# Mutating a minibinder against Replication-associated protein

The target is Replication-associated protein: MAERELAMPGSQVRGWIGTLFVEENADIAQWMENLQKEGVVEFICGQKERCPTTERLHLQFIVQFARSTTLGGVRKRVHAQAHWEPVYGSMAQAKAYCTKEETRVDGPWEFGQMSMQGKRRGLDDAVEAVKGGMPLHEVAAEYSLAWVSHGRGLTSLRQQLGLESDRRRFGPDGPEVWVLWGPTGTGKSRFAAERWPDAFWKAPDDKWWDGYRGQETVVIDDFKDYGMRLIDMQRLLDRYPLWVEVKGGSIPMLATRYVLTSNTPPSEWYVKADPGRTLERRVNEYAARFGRLIHCVEGWEPPGDSVAEVAVAEVPGNTRQELQPSPVDDPLSWRPYDF

The starting binder is: MSENEKRVIEILKEMLAILKEMRAKAPEPDEKIENAIKILEKRISLWESGAMQGTRDQYIESMRTGLLPVFQVLNKNPKGAELYDELFVVYRKL

A model of the two together, with the target as the first chain:
């Protein structure tokens, strides 16, 4: 039983987001005001919304307590029938979520004054966000003061936690590797940019991964074997967990697709440093076997997406699988956001 | 399938078992219990088929709006409430 890995039951934060079914004639504003006036919460803000798929009415709201409280505490003090989540990020962003005009039926209502984080309380909240698995770049954005002062410590804590969400996941065929090689001007980089528009583009002659934010696809454009160490490429194109270096620390590598463009074929990479030809064998295993090692000469044609049936199917951690269409008017169906 | 994805299916199946037990003990048919059962059966089918693909934020949003009816029934059972809370934690790890 993974009791100690449960983040939410032990969390103590001041801010909580709630979602609660309401009746059309409920006096929500009065209920919220009473909670604030009676000192149950210091701040409460929210609105009545209608779920676009189920058409049920709910109150979407945030509360902020004078002192940090647990999930059990918020259920007992505010409402036991609401769905509750701790606010690890900015209270301002949580408030913006709970007051979105796009879904509003009535409100918003706001009572009390929202307390902005102090530096020490901000650190406590940042620590809880790290323990809860918030991406480190989001921790830096949401808890900027804590990050400036304690970012190295927060990163070290994250590494020590060993969270499964910080580990890239692969299917049985391992990473999806593409190698496009050939003369300059044959459209290699354009193909990569058009095929994977959300990819992170890594500088090929720099060890630093600054700007990487967990993108599923990494492109190393204009790869040259003297620009990156063999050991770094061996670790990158392997199926094991990996943390990569950024200035000031390290971040988890979460990409499952790696695209290399180069003027030279893999047989010429690291000839002196890699006498066992380990990197070339991985390119053969993860790219060539699936038609992903491509010699791009003038007039070449990029492969279609259907190559995936012979190559690796869309694997865990790869979002290329098409979303399942859900009936939008079926109140029992589930549909992920914007799939 | 990852260990966390397997744990999601296990949790949903345990929640479904509790709902079915609650249905059997109910003195009269309860529409809220029946609806919650249907929601979980659909979710389990989608997870087992591989159709549930998304980002962490998308999984969490689906709990806020899609699984609240299930929670409101399960909250009457302490183990059901614990399973729901664990599901949120596991979703954040996906």
């Amino acid at each position: 039983m993974a009791e100690r890995e449960l983040a939410m039951p032990g969390s103590q934060v001041r801010g909580w987001i709630g979602t609660l079914f309401v009746e059309e004639n409920a006096d929500i504003a009065q209920w919220m005001e009473n909670l604030q006036k009676e000192g149950v919460v210091e701040f409460i803000c929210g609105q009545k919304e209608r779920c676009p798929t189920t058409e049920r009415l709910h109150l979407q709201f945030i509360v902020q307590f004078a002192r940090s409280t647990t999930l059990g505490g918020v259920r007992k003090r505010v409402h036991a029938q609401a769905h509750w989540e701790p606010v690890y990020g900015s209270m301002a962003q949580a408030k913006a979520y709970c007051t979105k005009e796009e879904t509003r039926v009535d409100g918003p209502w706001e009572f009390g004054q929202m307390s902005m984080q102090g530096k020490r309380r901000g650190l406590d909240d940042a620590v809880e966000a790290v323990k809860g698995g918030m991406p480190l770049h989001e921790v830096a954005a949401e808890y900027s003061l804590a990050w400036v002062s304690h970012g190295r410590g927060l990163t070290s804590l994250r590494q020590q936690l060993g969270l499964e969400s910080d580990r890239r996941r692969f299917g049985p065929d391992g990473p999806e590797v593409w190698v496009l090689w050939g003369p300059t001007g044959t459209g290699k980089s354009r193909f990569a940019a058009e095929r994977w528009p959300d990819a992170f583009w890594k500088a090929p002659d720099d060890k630093w991964w600054d700007g990487y934010r967990g993108q599923e696809t990494v492109v190393i454009d204009d790869f040259k074997d003297y620009g990156m160490r063999l050991i770094d490429m061996q670790r990158l194109l392997d199926r094991y967990p990996l943390w990569v270096e950024v200035k000031g620390g390290s971040i988890p590598m979460l990409a499952t697709r790696y695209v290399l463009t180069s003027n030279t074929p893999p047989s010429e990479w690291y000839v002196k440093a890699d006498p066992g030809r380990t990197l070339e064998r991985r390119v053969n295993e993860y790219a060539a076997r699936f038609g992903r090692l491509i010699h791009c000469v003038e007039g070449w044609e990029p492969p279609g997406d259907s190559v995936a049936e012979v190559a690796v199917a869309e694997v865990p951690g790869n979002t290329r699988q098409e979303l399942q269409p859900s009936p939008v008017d079926d109140p029992l169906s589930w549909r992920p956001y914007d799939f | 399938m990852s260990e966390n994805e397997k744990r999601v299916i296990e949790i949903l199946k345990e929640m479904l078992a509790i709902l079915k037990e609650m249905r059997a003990k109910a003195p009269e048919p309860d529409e809220k219990i029946e609806n919650a059962i249907k929601i979980l059966e659909k979710r389990i089918s989608l997870w087992e088929s591989g159709a549930m693909q998304g980002t962490r934020d998308q999984y969490i949003e689906s709990m806020r709006t899609g699984l609240l009816p299930v929670f409101q029934v399960l909250n009457k059972n302490p183990k059901g409430a614990e399973l729901y809370d664990e599901l949120f934690v596991v979703y954040r790890k996906l």

All structures and outcomes here are computed, so each verdict describes a predicted interface that no experiment has tested.

## 1. Q58E/F71Y/Q72E

How does Q58E/F71Y/Q72E compare with the starting binder?

It ranks higher, and all three mutations carry forward. In binder helix 4, F71 rests against target R75 and Q81, whereas tyrosine hydrogen-bonds to R75 and the A82 backbone and touches H83. Binder E72 stays against target F21 but trades a hydrogen bond to the Q81 backbone for a salt bridge with R56. In helix 3, binder position 58 loses target F339. The new polar pairings plausibly help, though no mutation can be credited alone.

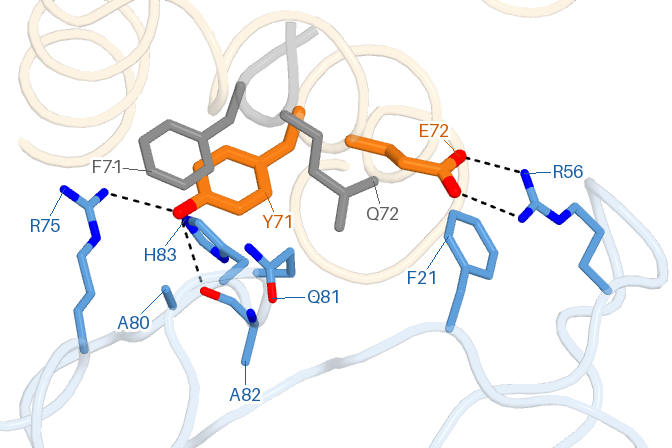
F71Y/Q72E near target F21, R56, R75 and A82, with old side chains gray, new ones orange and target residues blue. Only one of the repeated predictions is pictured each time, with dashes for its possible hydrogen bonds; only those that persist from model to model count as bonds in the text.

## 2. Y84N

What does Y84N do in binder helix 5?

It gives a far poorer predicted binder. Tyrosine lies against target H83, while the shorter asparagine finds no lasting partner. The binder shifts, its M63 leaving target H83 and its Y71 leaving target A82, which suggests that the ring supports this whole patch.

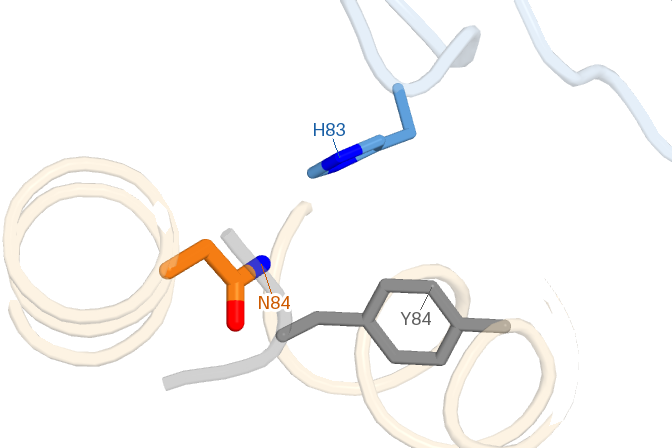
Y84N beside target H83.

## 3. K93E

Does reversing a charge in helix 5 with K93E matter?

The design ranks far higher and becomes the best design so far. Lysine grazes target R4, and glutamate makes no steady contact. Removing a positive charge near arginine may ease repulsion, and the shifted pose brings binder D85 against target L71, but the contacts do not explain so large a gain.

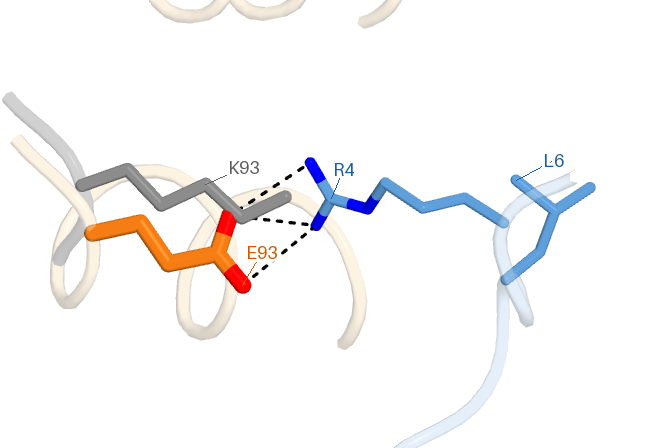
K93E near target R4 and L6.

## 4. R7F

How does R7F, in helix 1, fare?

It ranks about the same and is not kept. Arginine skims target L6, whereas phenylalanine lies against target R4. In the shifted pose, binder E10 and E14 also form salt bridges with that arginine, so added contacts need not improve a design.

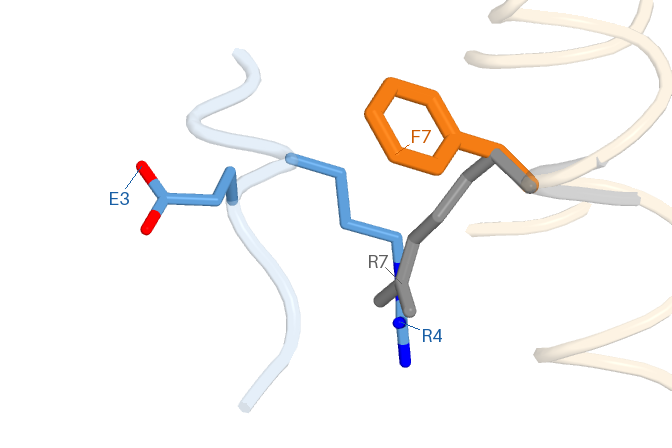
R7F near target E3 and R4, with the old binder overlaid on the new pose.

## 5. M63Y

What follows from M63Y in helix 3?

This design is expected to be a much weaker binder. Tyrosine keeps methionine's contact with target H83 and adds a hydrogen bond to it. However, the binder moves, gaining contacts near the target's C-terminus while losing others with target C51, L71 and P86. The rigid ring may not fit where flexible methionine does.

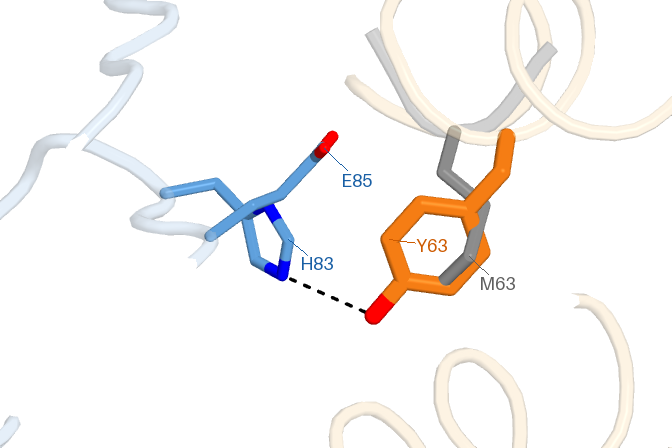
M63Y near target H83 and E85, with the old binder overlaid on the new pose.

## 6. R64K

Where does R64K, also in helix 3, place the design?

It ranks far lower, with no reliably predicted complex. Arginine touches target T19, forms a salt bridge with E85 and hydrogen-bonds to Y97. Lysine retains the charge, but probably cannot join these partners as arginine's broad, flat guanidinium group does.

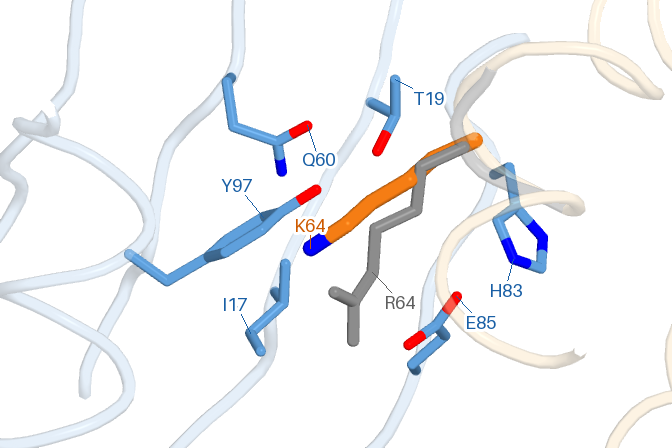
R64K, overlaid on the earlier pose, near target T19, E85 and Y97.

## 7. Y71V/R92L/E93K

What is the combined effect of Y71V/R92L/E93K?

The result is a far poorer predicted binder whose placement is uncertain. Valine lacks the ring and hydroxyl that binder Y71 presents to target A82 and H83. Leucine replaces an arginine lying against target Y88, and E93K undoes the gain of design 3. Any of these could contribute.

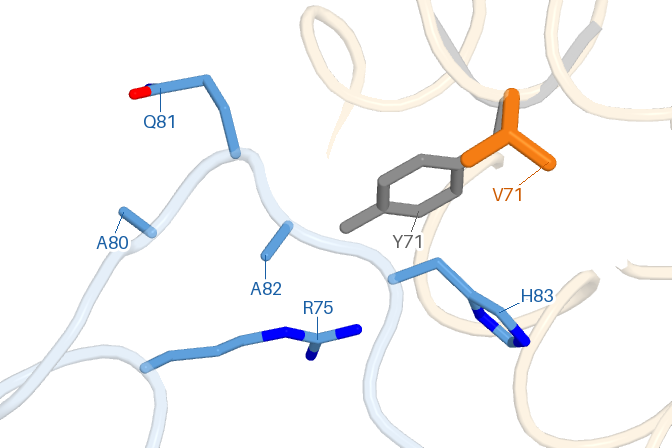
Y71V, overlaid on the earlier pose, near target R75, A82 and H83.

## 8. D85W

What happens with D85W in helix 5?

The design is expected to be a stronger binder and is now the best design so far. Aspartate touches target L71 and forms a salt bridge with R75. Tryptophan gives up that bridge and, as the pose adjusts, spreads across target M8, S11, W16, L71 and P86. Covering this largely nonpolar surface probably outweighs the lost charge pair.

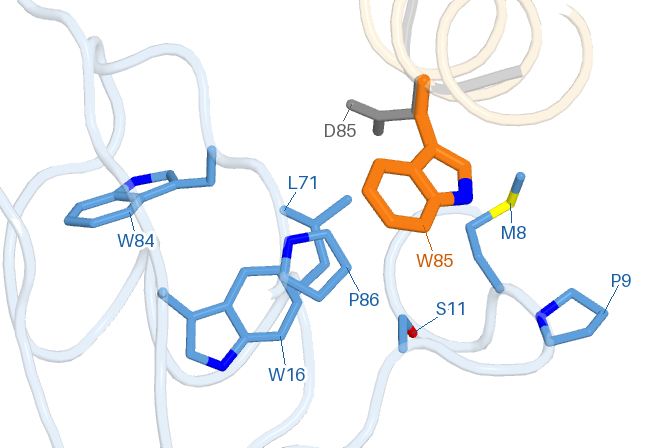
D85W among target M8, S11, W16, L71 and P86, with the old binder overlaid on the new pose.

## 9. G66M

How does the binder respond to G66M, in the loop before helix 4?

It ranks far lower, and no dependable pose emerges. Glycine only brushes target T53, T54 and F339. Methionine may crowd them, or the turn may need glycine's backbone freedom.

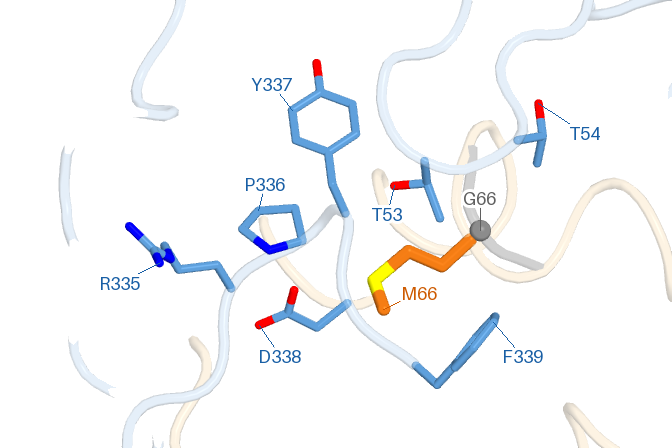
G66M, overlaid on the earlier pose, near target T53, T54 and F339.

## 10. S62T

Does S62T, in helix 3, alter the ranking?

The ranking holds roughly level, and serine stays. Both side chains sit against target W334, which seems to accommodate the extra methyl group. A new contact between binder E82 and target M8 brings no clear benefit.

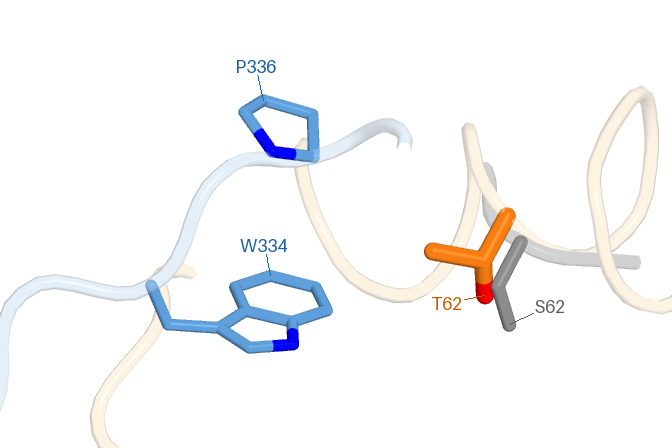
S62T beside target W334 and P336.

## 11. P78N

What comes of P78N in helix 5?

Predicted binding is essentially unchanged, and the mutation is set aside. Proline has no regular target partner, while asparagine reaches target L6. A polar amide probably gains little against leucine.

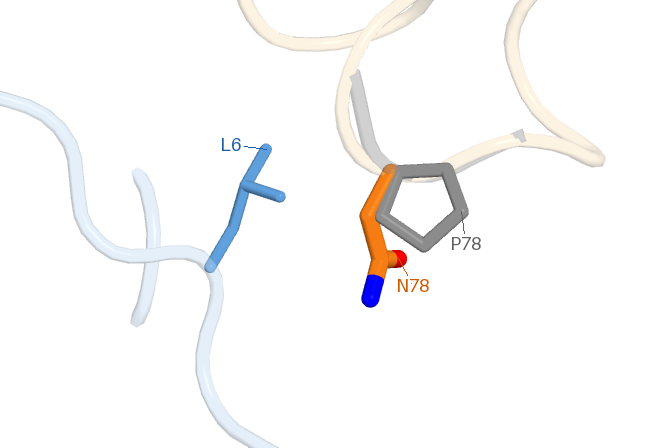
P78N near target L6, with the old binder overlaid on the new pose.

## 12. L46R/E58D/F88Y

How does L46R/E58D/F88Y compare with the best design so far?

It ranks about equally and is not carried forward. In helix 2, binder L46 grazes target W334 and F339, whereas arginine hydrogen-bonds to the target's D338 backbone. Binder position 58 moves from target W334 and P336 to F339. Either ring at binder position 88 covers target E85 and P86. The mutations may be individually neutral or may offset one another.

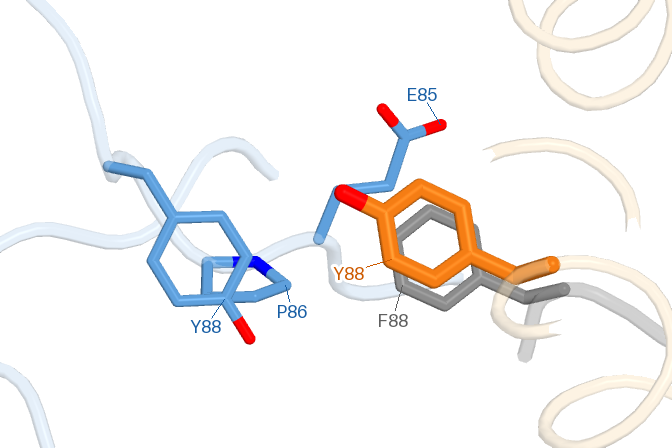
Binder F88Y near target E85, P86 and Y88.

## 13. K42N/A51V/G54Q

What results from K42N/A51V/G54Q?

A much weaker binder is predicted, with no trustworthy pose. In helix 2, binder K42 lies against target F339, which asparagine may struggle to reach. The binder's small loop residues A51 and G54 skim target W334, so larger replacements might crowd it or distort the loop. These effects cannot be separated.

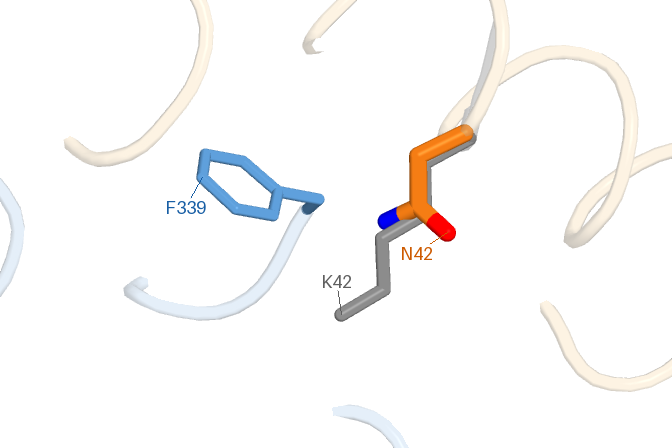
K42N, overlaid on the earlier pose, beside target F339.

## 14. E58F

How does E58F, in helix 3, turn out?

It ranks far lower, and the binder cannot be placed with confidence. In the best design so far, glutamate meets target W334 and P336. Although such rings often suit an aromatic partner, phenylalanine may be too bulky or nonpolar here, since designs with glutamine, glutamate or aspartate can all retain a pose.

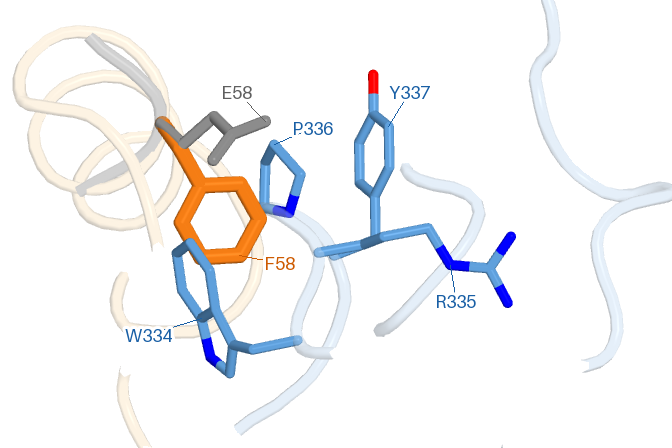
E58F, overlaid on the earlier pose, near target W334 and P336.

## 15. A51L/M63E/F88A

What does A51L/M63E/F88A do to the design?

It makes a far poorer predicted binder with no convincing pose. Leucine adds bulk near target W334, glutamate puts a charge where methionine meets target H83, and alanine removes the ring covering target E85 and P86. Lost nonpolar contact is a plausible cause, but no single mutation can be blamed.

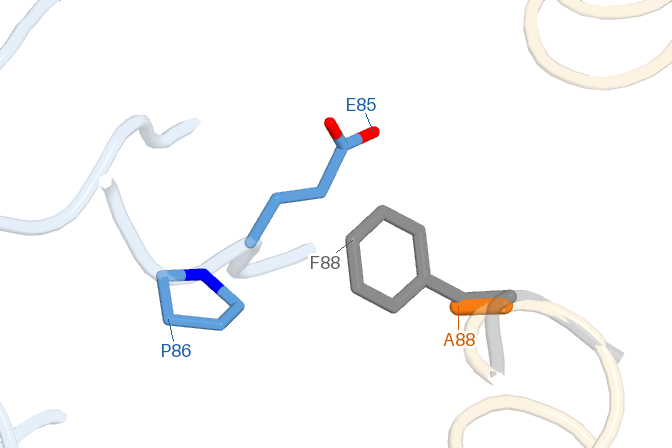
F88A, overlaid on the earlier pose, near target E85 and P86.

## 16. N77D

What effect does N77D have in the loop before helix 5?

The design ranks much as before, so asparagine remains. Neither residue steadily touches the target, which may be why the added charge matters little. Binder E61 loses contact with target P336 at no evident cost.

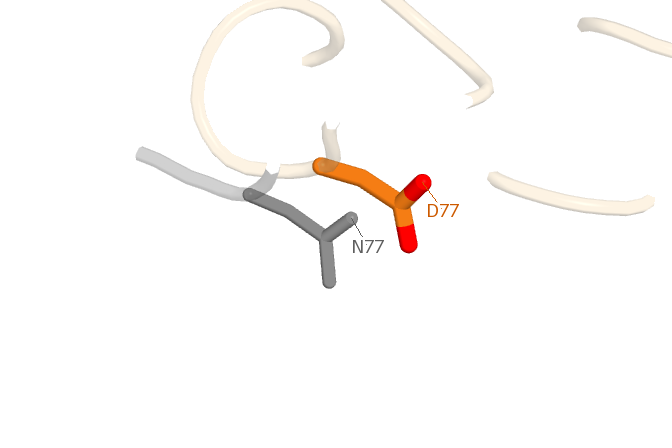
N77D, with no target residue close enough to be drawn.

## The best design and what the target favors

Design 8 is the best overall. It carries Q58E/F71Y/Q72E/D85W/K93E, ranks far higher than the start and has a confidently predicted interface.

Its sequence is: MSENEKRVIEILKEMLAILKEMRAKAPEPDEKIENAIKILEKRISLWESGAMQGTRDEYIESMRTGLLPVYEVLNKNPKGAELYWELFVVYREL

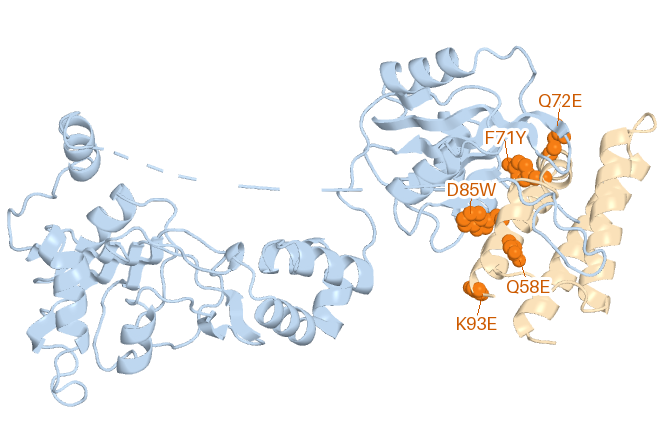
The final complex, with the target pale blue, the binder pale orange and side chains that differ from the start as orange spheres.

The predictions favor a binder that surrounds target H83 with flexible M63 and aromatic Y71 and Y84, while its R64 links target E85 and Y97. They prefer tryptophan at binder position 85, over the nonpolar patch around target W16 and L71, and glutamate rather than lysine at binder position 93. Binder Y71, E72 facing target R56, and a ring at binder position 88 also appear suitable, though that evidence comes from combined mutations.

The predictions disfavor lysine at binder position 64, asparagine at 84, a ring at 58 or 63, and a long side chain in place of G66. Extra contacts near the target's N-terminal R4 and L6 bring little by themselves, and a new hydrogen bond may not repay the loss of existing nonpolar contacts.